# Fitting a Nanobody to a Helical Face of a Phage Tail Protein

The target was a minor tail protein from an unclassified member of the Caudoviricetes, the tailed phages. The site lay mostly on helices, and its chemistry was mixed. Greasy residues such as L97, V101, I103 and L104 offered little beyond shape and water-shy surface. Among them sat small polar serines, S96 and S100, two broad aromatics, Y39 and W98, and one acid, E93. A binder here had to cover the greasy ground closely while deciding what to place beside a negative charge.

The binder was a nanobody, whose CDR loops supplied most of the contacts. Its CDR2 lay along the stretch around E93, while CDR3 reached toward L38, Y39 and I103. Both chains are numbered sequentially from their first residue, so binder numbers do not follow an antibody scheme.

The structures and the effects on binding alike are presumably reasonable guesses from a structure prediction model; nothing was measured.

Target sequence: MNYTQDSTDQYMRDILVEELTPDAADNALTALSTLTSLYPGVFPSNRTFVRPHHDPTASGPSGVRFVVYGDEGVLRSIYLPGTDLRNVAHAIEAVSLWASVWILDSAA

Starting nanobody, the first reference: EVQLVESGGGLVQAGGSLRLSCAASGSSISGQVVGWYRQAPGKQRVVVASIGWLGLTLYSNSVKGRFTISRDNAKNTVYLQMNSLKPEDTAVYYCWLFEPGGELYWGQGTQVTVSS

Modelled complex:
Amino acid sequence: MNYTQDSTDQYMRDILVEELTPDAADNALTALSTLTSLYPGVFPSNRTFVRPHHDPTASGPSGVRFVVYGDEGVLRSIYLPGTDLRNVAHAIEAVSLWASVWILDSAA
Amino acid sequence: EVQLVESGGGLVQAGGSLRLSCAASGSSISGQVVGWYRQAPGKQRVVVASIGWLGLTLYSNSVKGRFTISRDNAKNTVYLQMNSLKPEDTAVYYCWLFEPGGELYWGQGTQVTVSS
């Protein structure tokens, strides 16, 4: 067991369940882990976090933000609505579409 | 070595249609995000469309309803069907592939010219 990784994951889960169901929180963490494994250049595991986010104008369950920190604060963030958290595969695809656009814009 | 080869560009009158193809080799598209961007002379590149491995699509507002991205995993090929073409669609069109590990690949492009 990697104590540093487990402690970070537990901290994020504790924050997520303040706003989300346990299933949605677990799906968000699974999506985060998958994205950091698939796209480590976009989502470095030591700089990428997930936290709850509720759009007060939205009529659905609370969502999340995936946040990548750079040297001077938030480098990038992506909002994922709570309806996408019901299906972890859909969540990963949606974030991957945005990540690919993001990388393409930066490569120019 | 990953290679992407675009084809299907050309000269077409406004209101016409073109179908672009992007043949990939050296990597399978079946588990990956693929898409198209375009760049006109003196302008910044613009992402036109992208498609995920589960079929989720993303379109720029300027092409939504007129362009359709699709994929054929068996042929390792991505398509862009362009209908109701306008002079402002004139650009070099590039396909791109986002590979796991964060690598982004693109081809040499295919010219699309829409005359009035």

## 1. W53Y

The first substitution, W53Y in CDR2, was predicted to impair binding. In the reference, the binder's W53 lay against the target's I92, E93 and S96, and its backbone hydrogen-bonded to E93. Y53 kept that hydrogen bond but touched only E93. The smaller aromatic side chain probably covered too little of the surface. The starting design remained the reference.

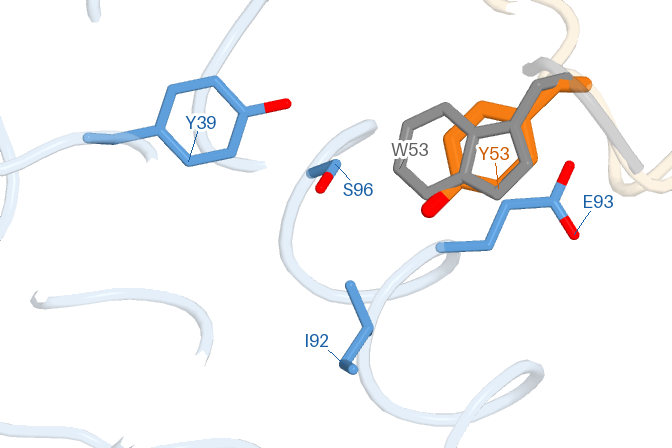
Close-up of W53Y, with the old side chain in gray, the new one in orange and the target's residues, including I92, E93 and S96, in blue. Here and below, any dashes link polar atoms that lie close in one sampled model; a bond that most other predictions lack is treated as absent in the text.

## 2. F98I and P100Y

Trial 2 changed two CDR3 residues, F98I and P100Y, and predicted affinity stayed about level. F98 had touched the target's Y39, A99, S100 and I103; I98 kept only S100 and I103. At position 100, proline had made slight contact with L38 and Y39, whereas Y100 settled against L38. Elsewhere, the binder's R45 and L104 each lost a greasy contact. Gains and losses may have offset each other, but the pair cannot say which residue did what. The reference did not change.

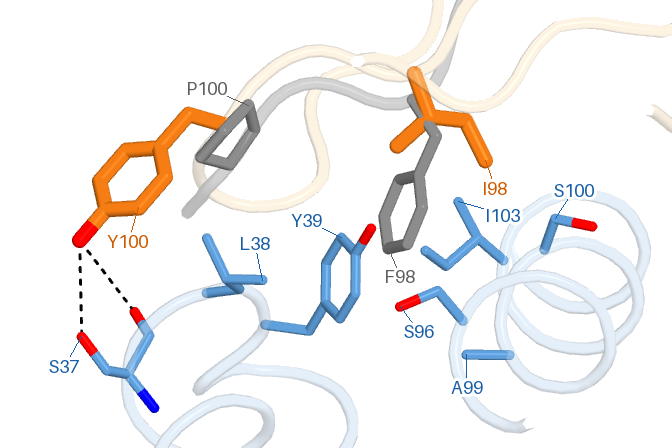
Close-up of F98I and P100Y beside target residues L38, Y39, S100 and I103.

## 3. V33Q and L56W

V33Q in CDR1 and L56W in CDR2 came together, and the pair was predicted to impair binding severely. V33 had rested on the target's S96, L97 and S100. L56 had touched E93, A94 and L97, with a backbone hydrogen bond to E93. Neither new side chain was placed with confidence, so there were no new contacts to compare. Q33 brought polarity to a partly greasy spot and W56 brought bulk; either could have hurt. The starting design stayed the reference.

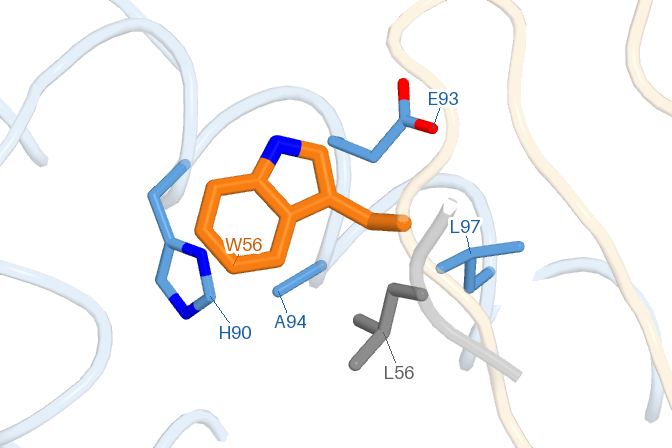
Close-up of L56W beside target residues H90, E93, A94 and L97.

## 4. I51L and G101K

With I51L in CDR2 and G101K in CDR3, predicted affinity was essentially unchanged. Position 51 only grazed the target's L97, before and after. Position 101 held a backbone-to-backbone hydrogen bond with L38, and K101 kept it. Since that bond does not use the side chain, its survival is consistent with the flat result. The reference carried on as before.

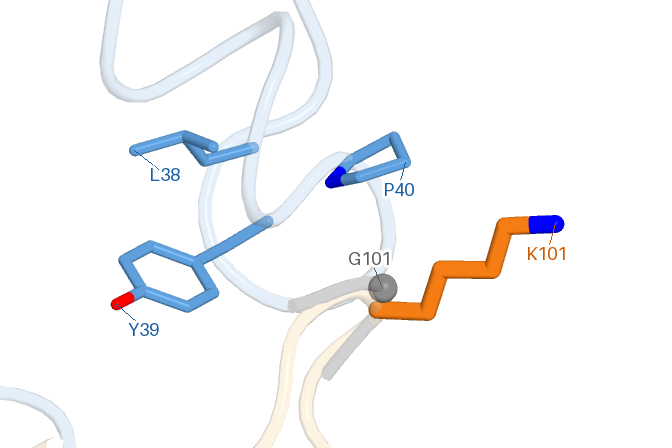
Close-up of G101K beside target residues L38, Y39 and P40.

## 5. V33I and G101N

V33I in CDR1, joined by G101N in CDR3, also left predicted affinity about where it was. I33 still touched the target's S96 and L97 but no longer S100. N101 kept the backbone hydrogen bond to L38. The contacts showed one small loss and no clear gain, and the pairing hid any separate effects. Neither substitution was adopted.

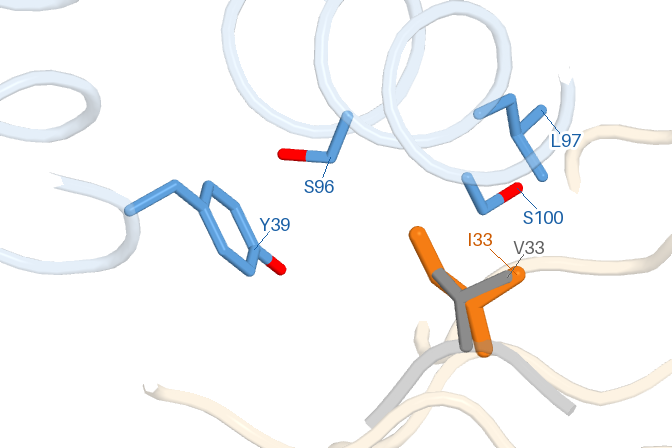
Close-up of V33I beside target residues Y39, S96, L97 and S100.

## 6. G52N

G52N, a lone substitution in CDR2, was predicted to impair binding severely. G52 had made only light contact with the target's E93 and L97, so little direct contact was at stake. The model could not place N52 with confidence. Glycine has no side chain, and a plausible reading is that this spot had no room for one. G52 stayed in the reference.

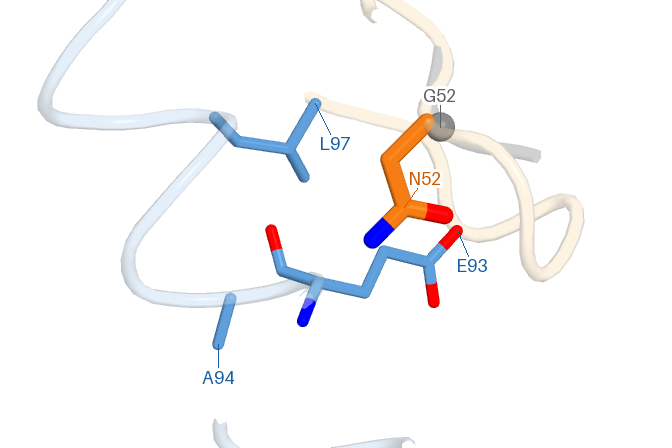
Close-up of G52N, the variant laid onto the earlier design's pose, beside target residues E93, A94 and L97.

## 7. F98L and L104G

Trial 7 paired F98L with L104G, both in CDR3, and predicted affinity held about steady. L98 kept the target's Y39, S100 and I103 and gave up A99. The binder's L104 had lain against the target's I103 and L104; G104 kept no steady contact. Losing a greasy side chain there would be expected to cost something, yet the total did not fall. The pair alone could not show whether L98 had compensated. The starting design was still the reference.

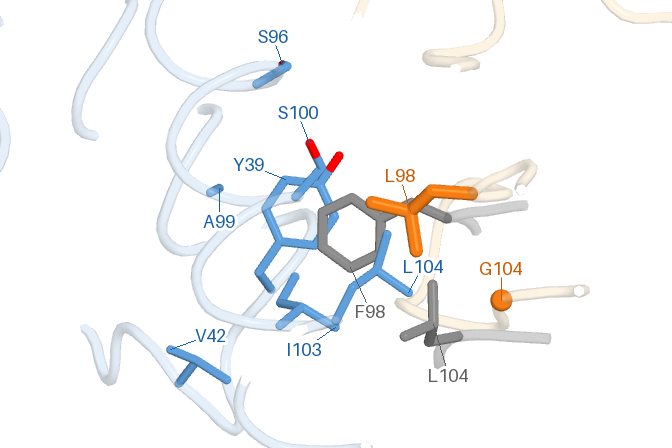
Close-up of F98L and L104G beside target residues Y39, S100, I103 and L104.

## 8. V33S and L54K

V33S in CDR1 and L54K in CDR2 were predicted, together, to impair binding severely. V33 had touched the target's S96, L97 and S100. L54 had leaned on A89 and E93, with its backbone hydrogen-bonded to E93. On paper, a positive lysine near the acidic E93 looks sensible, but neither new residue was confidently placed. S33 also removed greasy surface, a possible cause of the loss, though the blame cannot be divided. The pair was dropped.

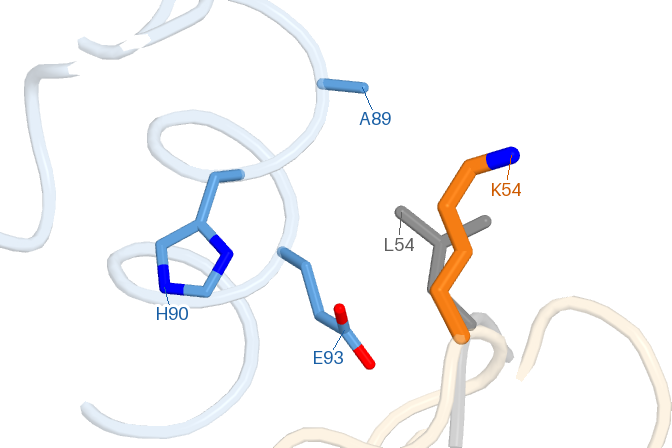
Close-up of L54K beside target residues A89, H90 and E93.

## 9. F98L

F98L, now on its own, was predicted to improve binding, and it became part of the new reference. The binder's L98 touched the target's Y39, S100 and I103, losing only A99. Nearby, G102 gained a backbone-to-backbone hydrogen bond with L38, while the binder's L104 let go of I103. This mixed tally does not fully explain the gain; a smaller, flexible greasy side chain may simply have suited the spot better. Trial 7 now read differently: with the same F98L, adding L104G had apparently cancelled the benefit.

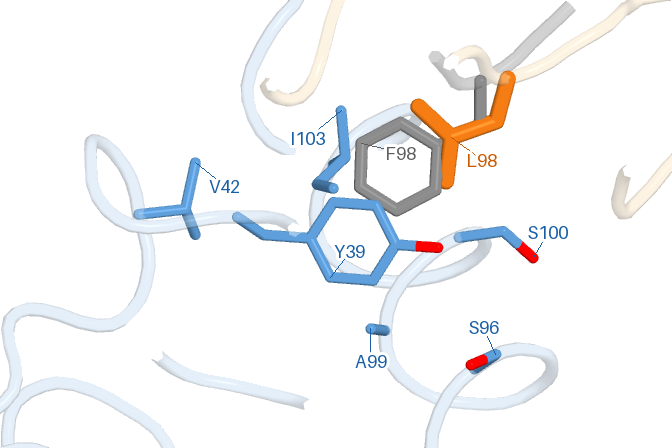
Close-up of F98L beside target residues Y39, A99, S100 and I103.

## 10. S50G and L54R

Trial 10 put S50G and L54R into CDR2, and predicted affinity increased again. Position 50 grazed the target's L97 both before and after. R54 kept the old contacts with A89 and E93 and the backbone hydrogen bond to E93, then added a salt bridge to E93. The binder's L58 also gained contact with L97. Opposite charges meeting offer a likely reason, but S50G was never tested apart. Both substitutions entered the reference.

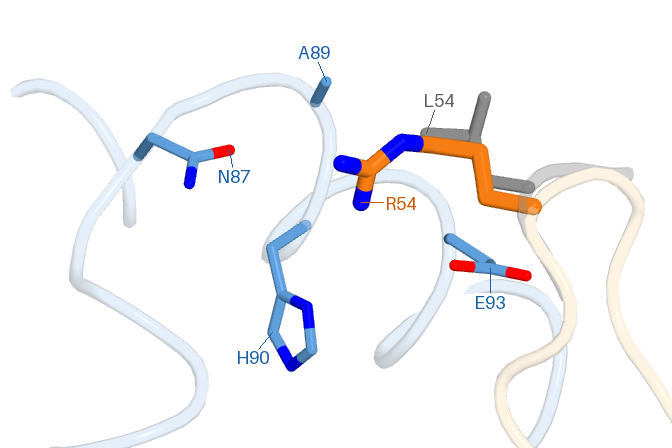
Close-up of L54R beside target residues N87, A89, H90 and E93.

## 11. L58V

L58V, a single trim in CDR2, was predicted to impair binding. L58 had rested on the target's L97 and W98, and V58 touched the same two residues. The contact list therefore offers no explanation. Valine is smaller, so it may have filled the space less well. The reference kept L58.

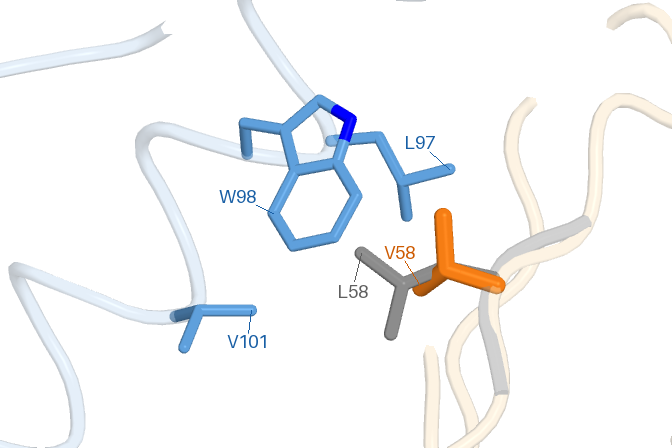
Close-up of L58V beside target residues L97, W98 and V101.

## 12. G52R and L104F

G52R in CDR2 came with L104F in CDR3, and the pair was predicted to impair binding severely. G52 had only brushed E93 and L97, while the binder's L104 had touched the target's L104. Neither replacement was confidently placed. Both added bulk, and at position 52 this matched the failure of G52N, although L104F may have contributed. The reference was unchanged.

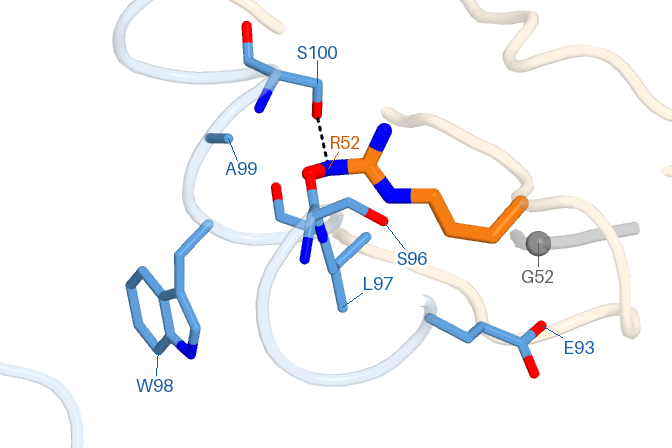
Close-up of G52R beside target residues E93, S96, L97 and W98.

## 13. R54V and G102A

R54V in CDR2 and G102A in CDR3 were together predicted to impair binding severely. V54 kept the backbone hydrogen bond and contact with E93 but lost A89 and the salt bridge. A102 touched the target's Y39, yet the backbone hydrogen bond to L38 was gone. The binder's R45 also lost its side-chain hydrogen bond to the backbone of the target's L104. Removing the positive charge beside E93 probably hurt, but so might the change at 102. R54 and G102 stayed.

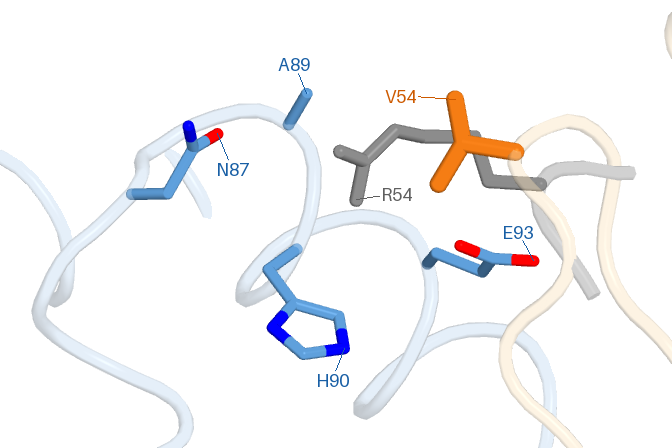
Close-up of R54V beside target residues N87, A89, H90 and E93.

## 14. L58F and L98Y

Trial 14 brought in two aromatics, L58F in CDR2 and L98Y in CDR3, and predicted affinity decreased sharply. F58 still touched the target's L97 and W98. Y98 kept Y39 and I103 but lost S100. Elsewhere, the binder's L56 lost H90, and G102 lost its backbone hydrogen bond to L38. The larger rings may have fitted poorly where leucines had sat, though the two cannot be separated. The reference kept both leucines.

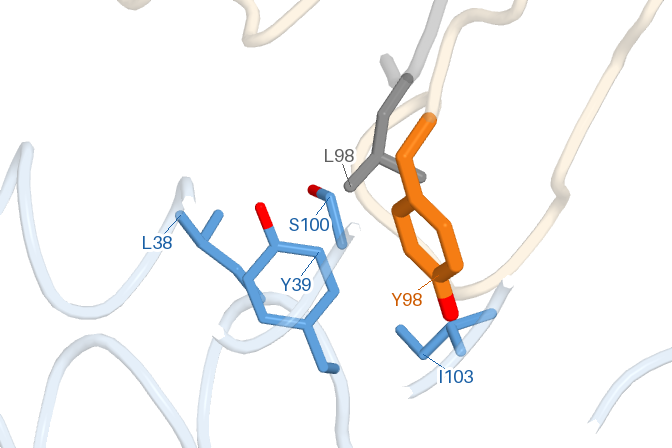
Close-up of L98Y beside target residues L38, Y39, S100 and I103.

## 15. V33I

V33I returned alone in CDR1 and was predicted to improve binding, so it joined the reference. V33 had touched the target's S96 and L97, and I33 touched the same pair. G102 lost its backbone hydrogen bond to L38, which makes the gain harder to read from contacts. Isoleucine's extra greasy surface is a reasonable guess. In trial 5, the same substitution had shown no net benefit beside G101N, but against an earlier reference.

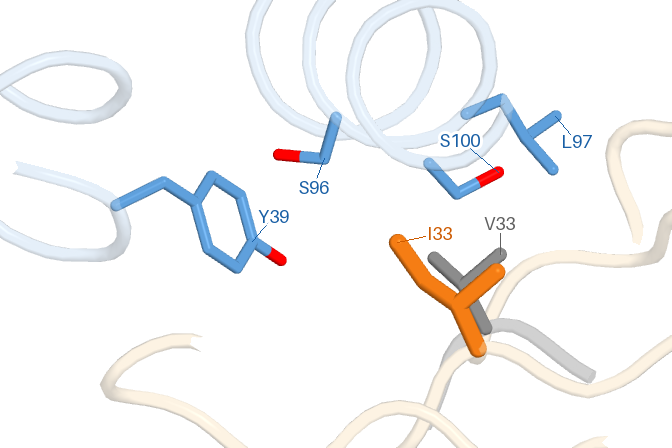
Close-up of V33I beside target residues S96, L97 and S100.

## 16. R54V and L58M

R54V and L58M, both in CDR2, were predicted to impair binding severely. V54 again lost A89 and the salt bridge, keeping its backbone hydrogen bond and contact with E93. M58 touched the target's L97, W98 and V101, just as L58 had. W106 even gained contact with A107. The lost charge pairing is the clearest visible cost, though L58M may have added to it. Neither substitution was kept.

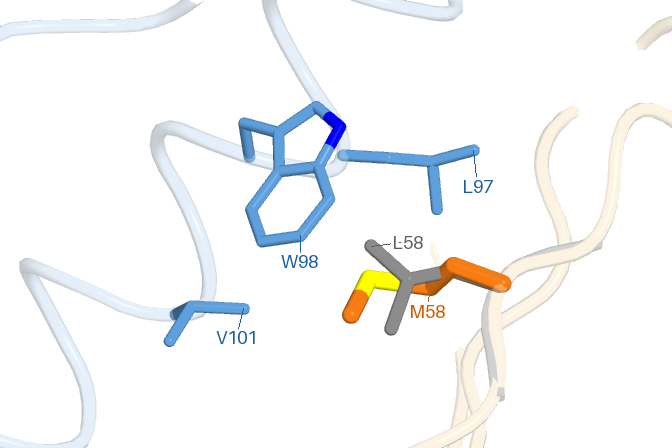
Close-up of L58M beside target residues L97, W98 and V101.

## 17. L56V

L56V, tried alone in CDR2, was predicted to impair binding. L56 had touched the target's H90, E93, A94 and L97, with a backbone hydrogen bond to E93, and V56 kept every one of those contacts. The contacts do not account for the drop; valine's smaller side chain may have covered the surface less fully. L56 remained in the reference.

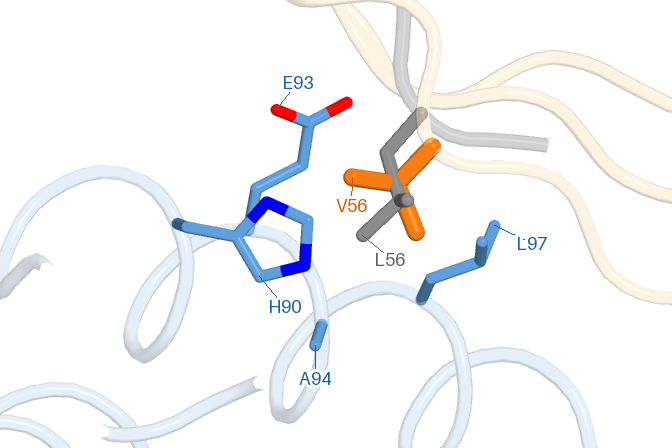
Close-up of L56V beside target residues H90, E93, A94 and L97.

## 18. I33F and P100Y

I33F in CDR1 and P100Y in CDR3 were together predicted to impair binding severely. I33 had rested on the target's S96 and L97, while P100 had only grazed L38. Neither aromatic was placed with confidence. Excess bulk at position 33 is one possible cause, but Y100 cannot be cleared, even though it had appeared in the level pair of trial 2. The reference stood.

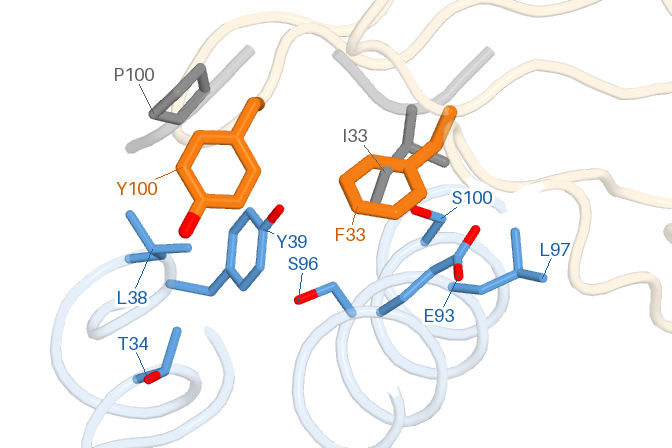
Close-up of I33F and P100Y beside target residues L38, Y39, S96 and L97.

## The design that emerged

The best design was the reference set in trial 15, carrying V33I, S50G, L54R and F98L. Its predicted affinity was far higher than that of the starting nanobody, though its modelled interface was only moderately confident.

Final nanobody: EVQLVESGGGLVQAGGSLRLSCAASGSSISGQIVGWYRQAPGKQRVVVAGIGWRGLTLYSNSVKGRFTISRDNAKNTVYLQMNSLKPEDTAVYYCWLLEPGGELYWGQGTQVTVSS

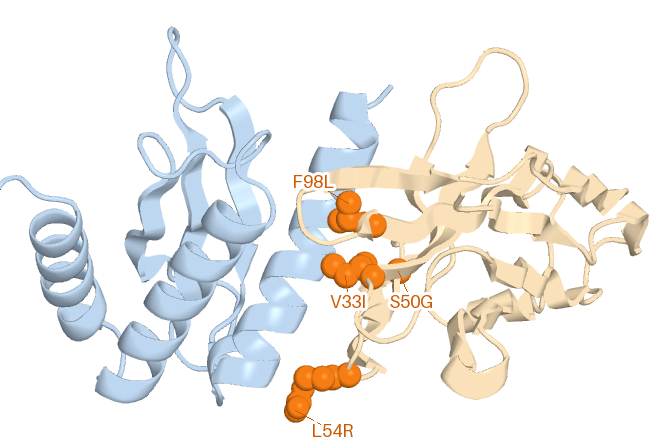
The whole final complex, with the target in pale blue, the binder in pale orange and the side chains that differ from the start as orange spheres.

## What this target wants from a binder

The predictions favored a CDR2 built around E93. W53 did better than tyrosine, with a broad aromatic surface reaching I92 and S96. At position 54 they favored arginine, which can pair its charge with E93. That lesson carries some doubt, since R54 arrived with S50G and both reversals to valine had partners. Lysine at 54 also failed beside V33S, so positive charge alone may not be enough.

Leucine was favored at positions 56 and 58, facing L97 and its neighbors. Valine alone was worse at each, and the larger or differently shaped replacements failed only in pairs. Position 52 was best left as glycine: asparagine alone was costly, and arginine failed in company.

At position 33 the predictions favored isoleucine against S96 and L97. Polar or aromatic replacements there appeared only in losing pairs. At position 98, leucine beat phenylalanine in a direct test, while isoleucine and tyrosine were never tried alone. The binder's L104 also seemed worth keeping, since replacing it with glycine appeared to erase the gain from L98.

Position 101 looked more forgiving, as lysine and asparagine both kept the backbone hydrogen bond to L38 in pairs that came out level. Overall, the predictions favored closely fitted, medium-sized greasy side chains, one broad aromatic at 53 and a positive charge beside E93. They advised against side chains at 52, and they gave reason for caution about polarity or extra bulk at 33.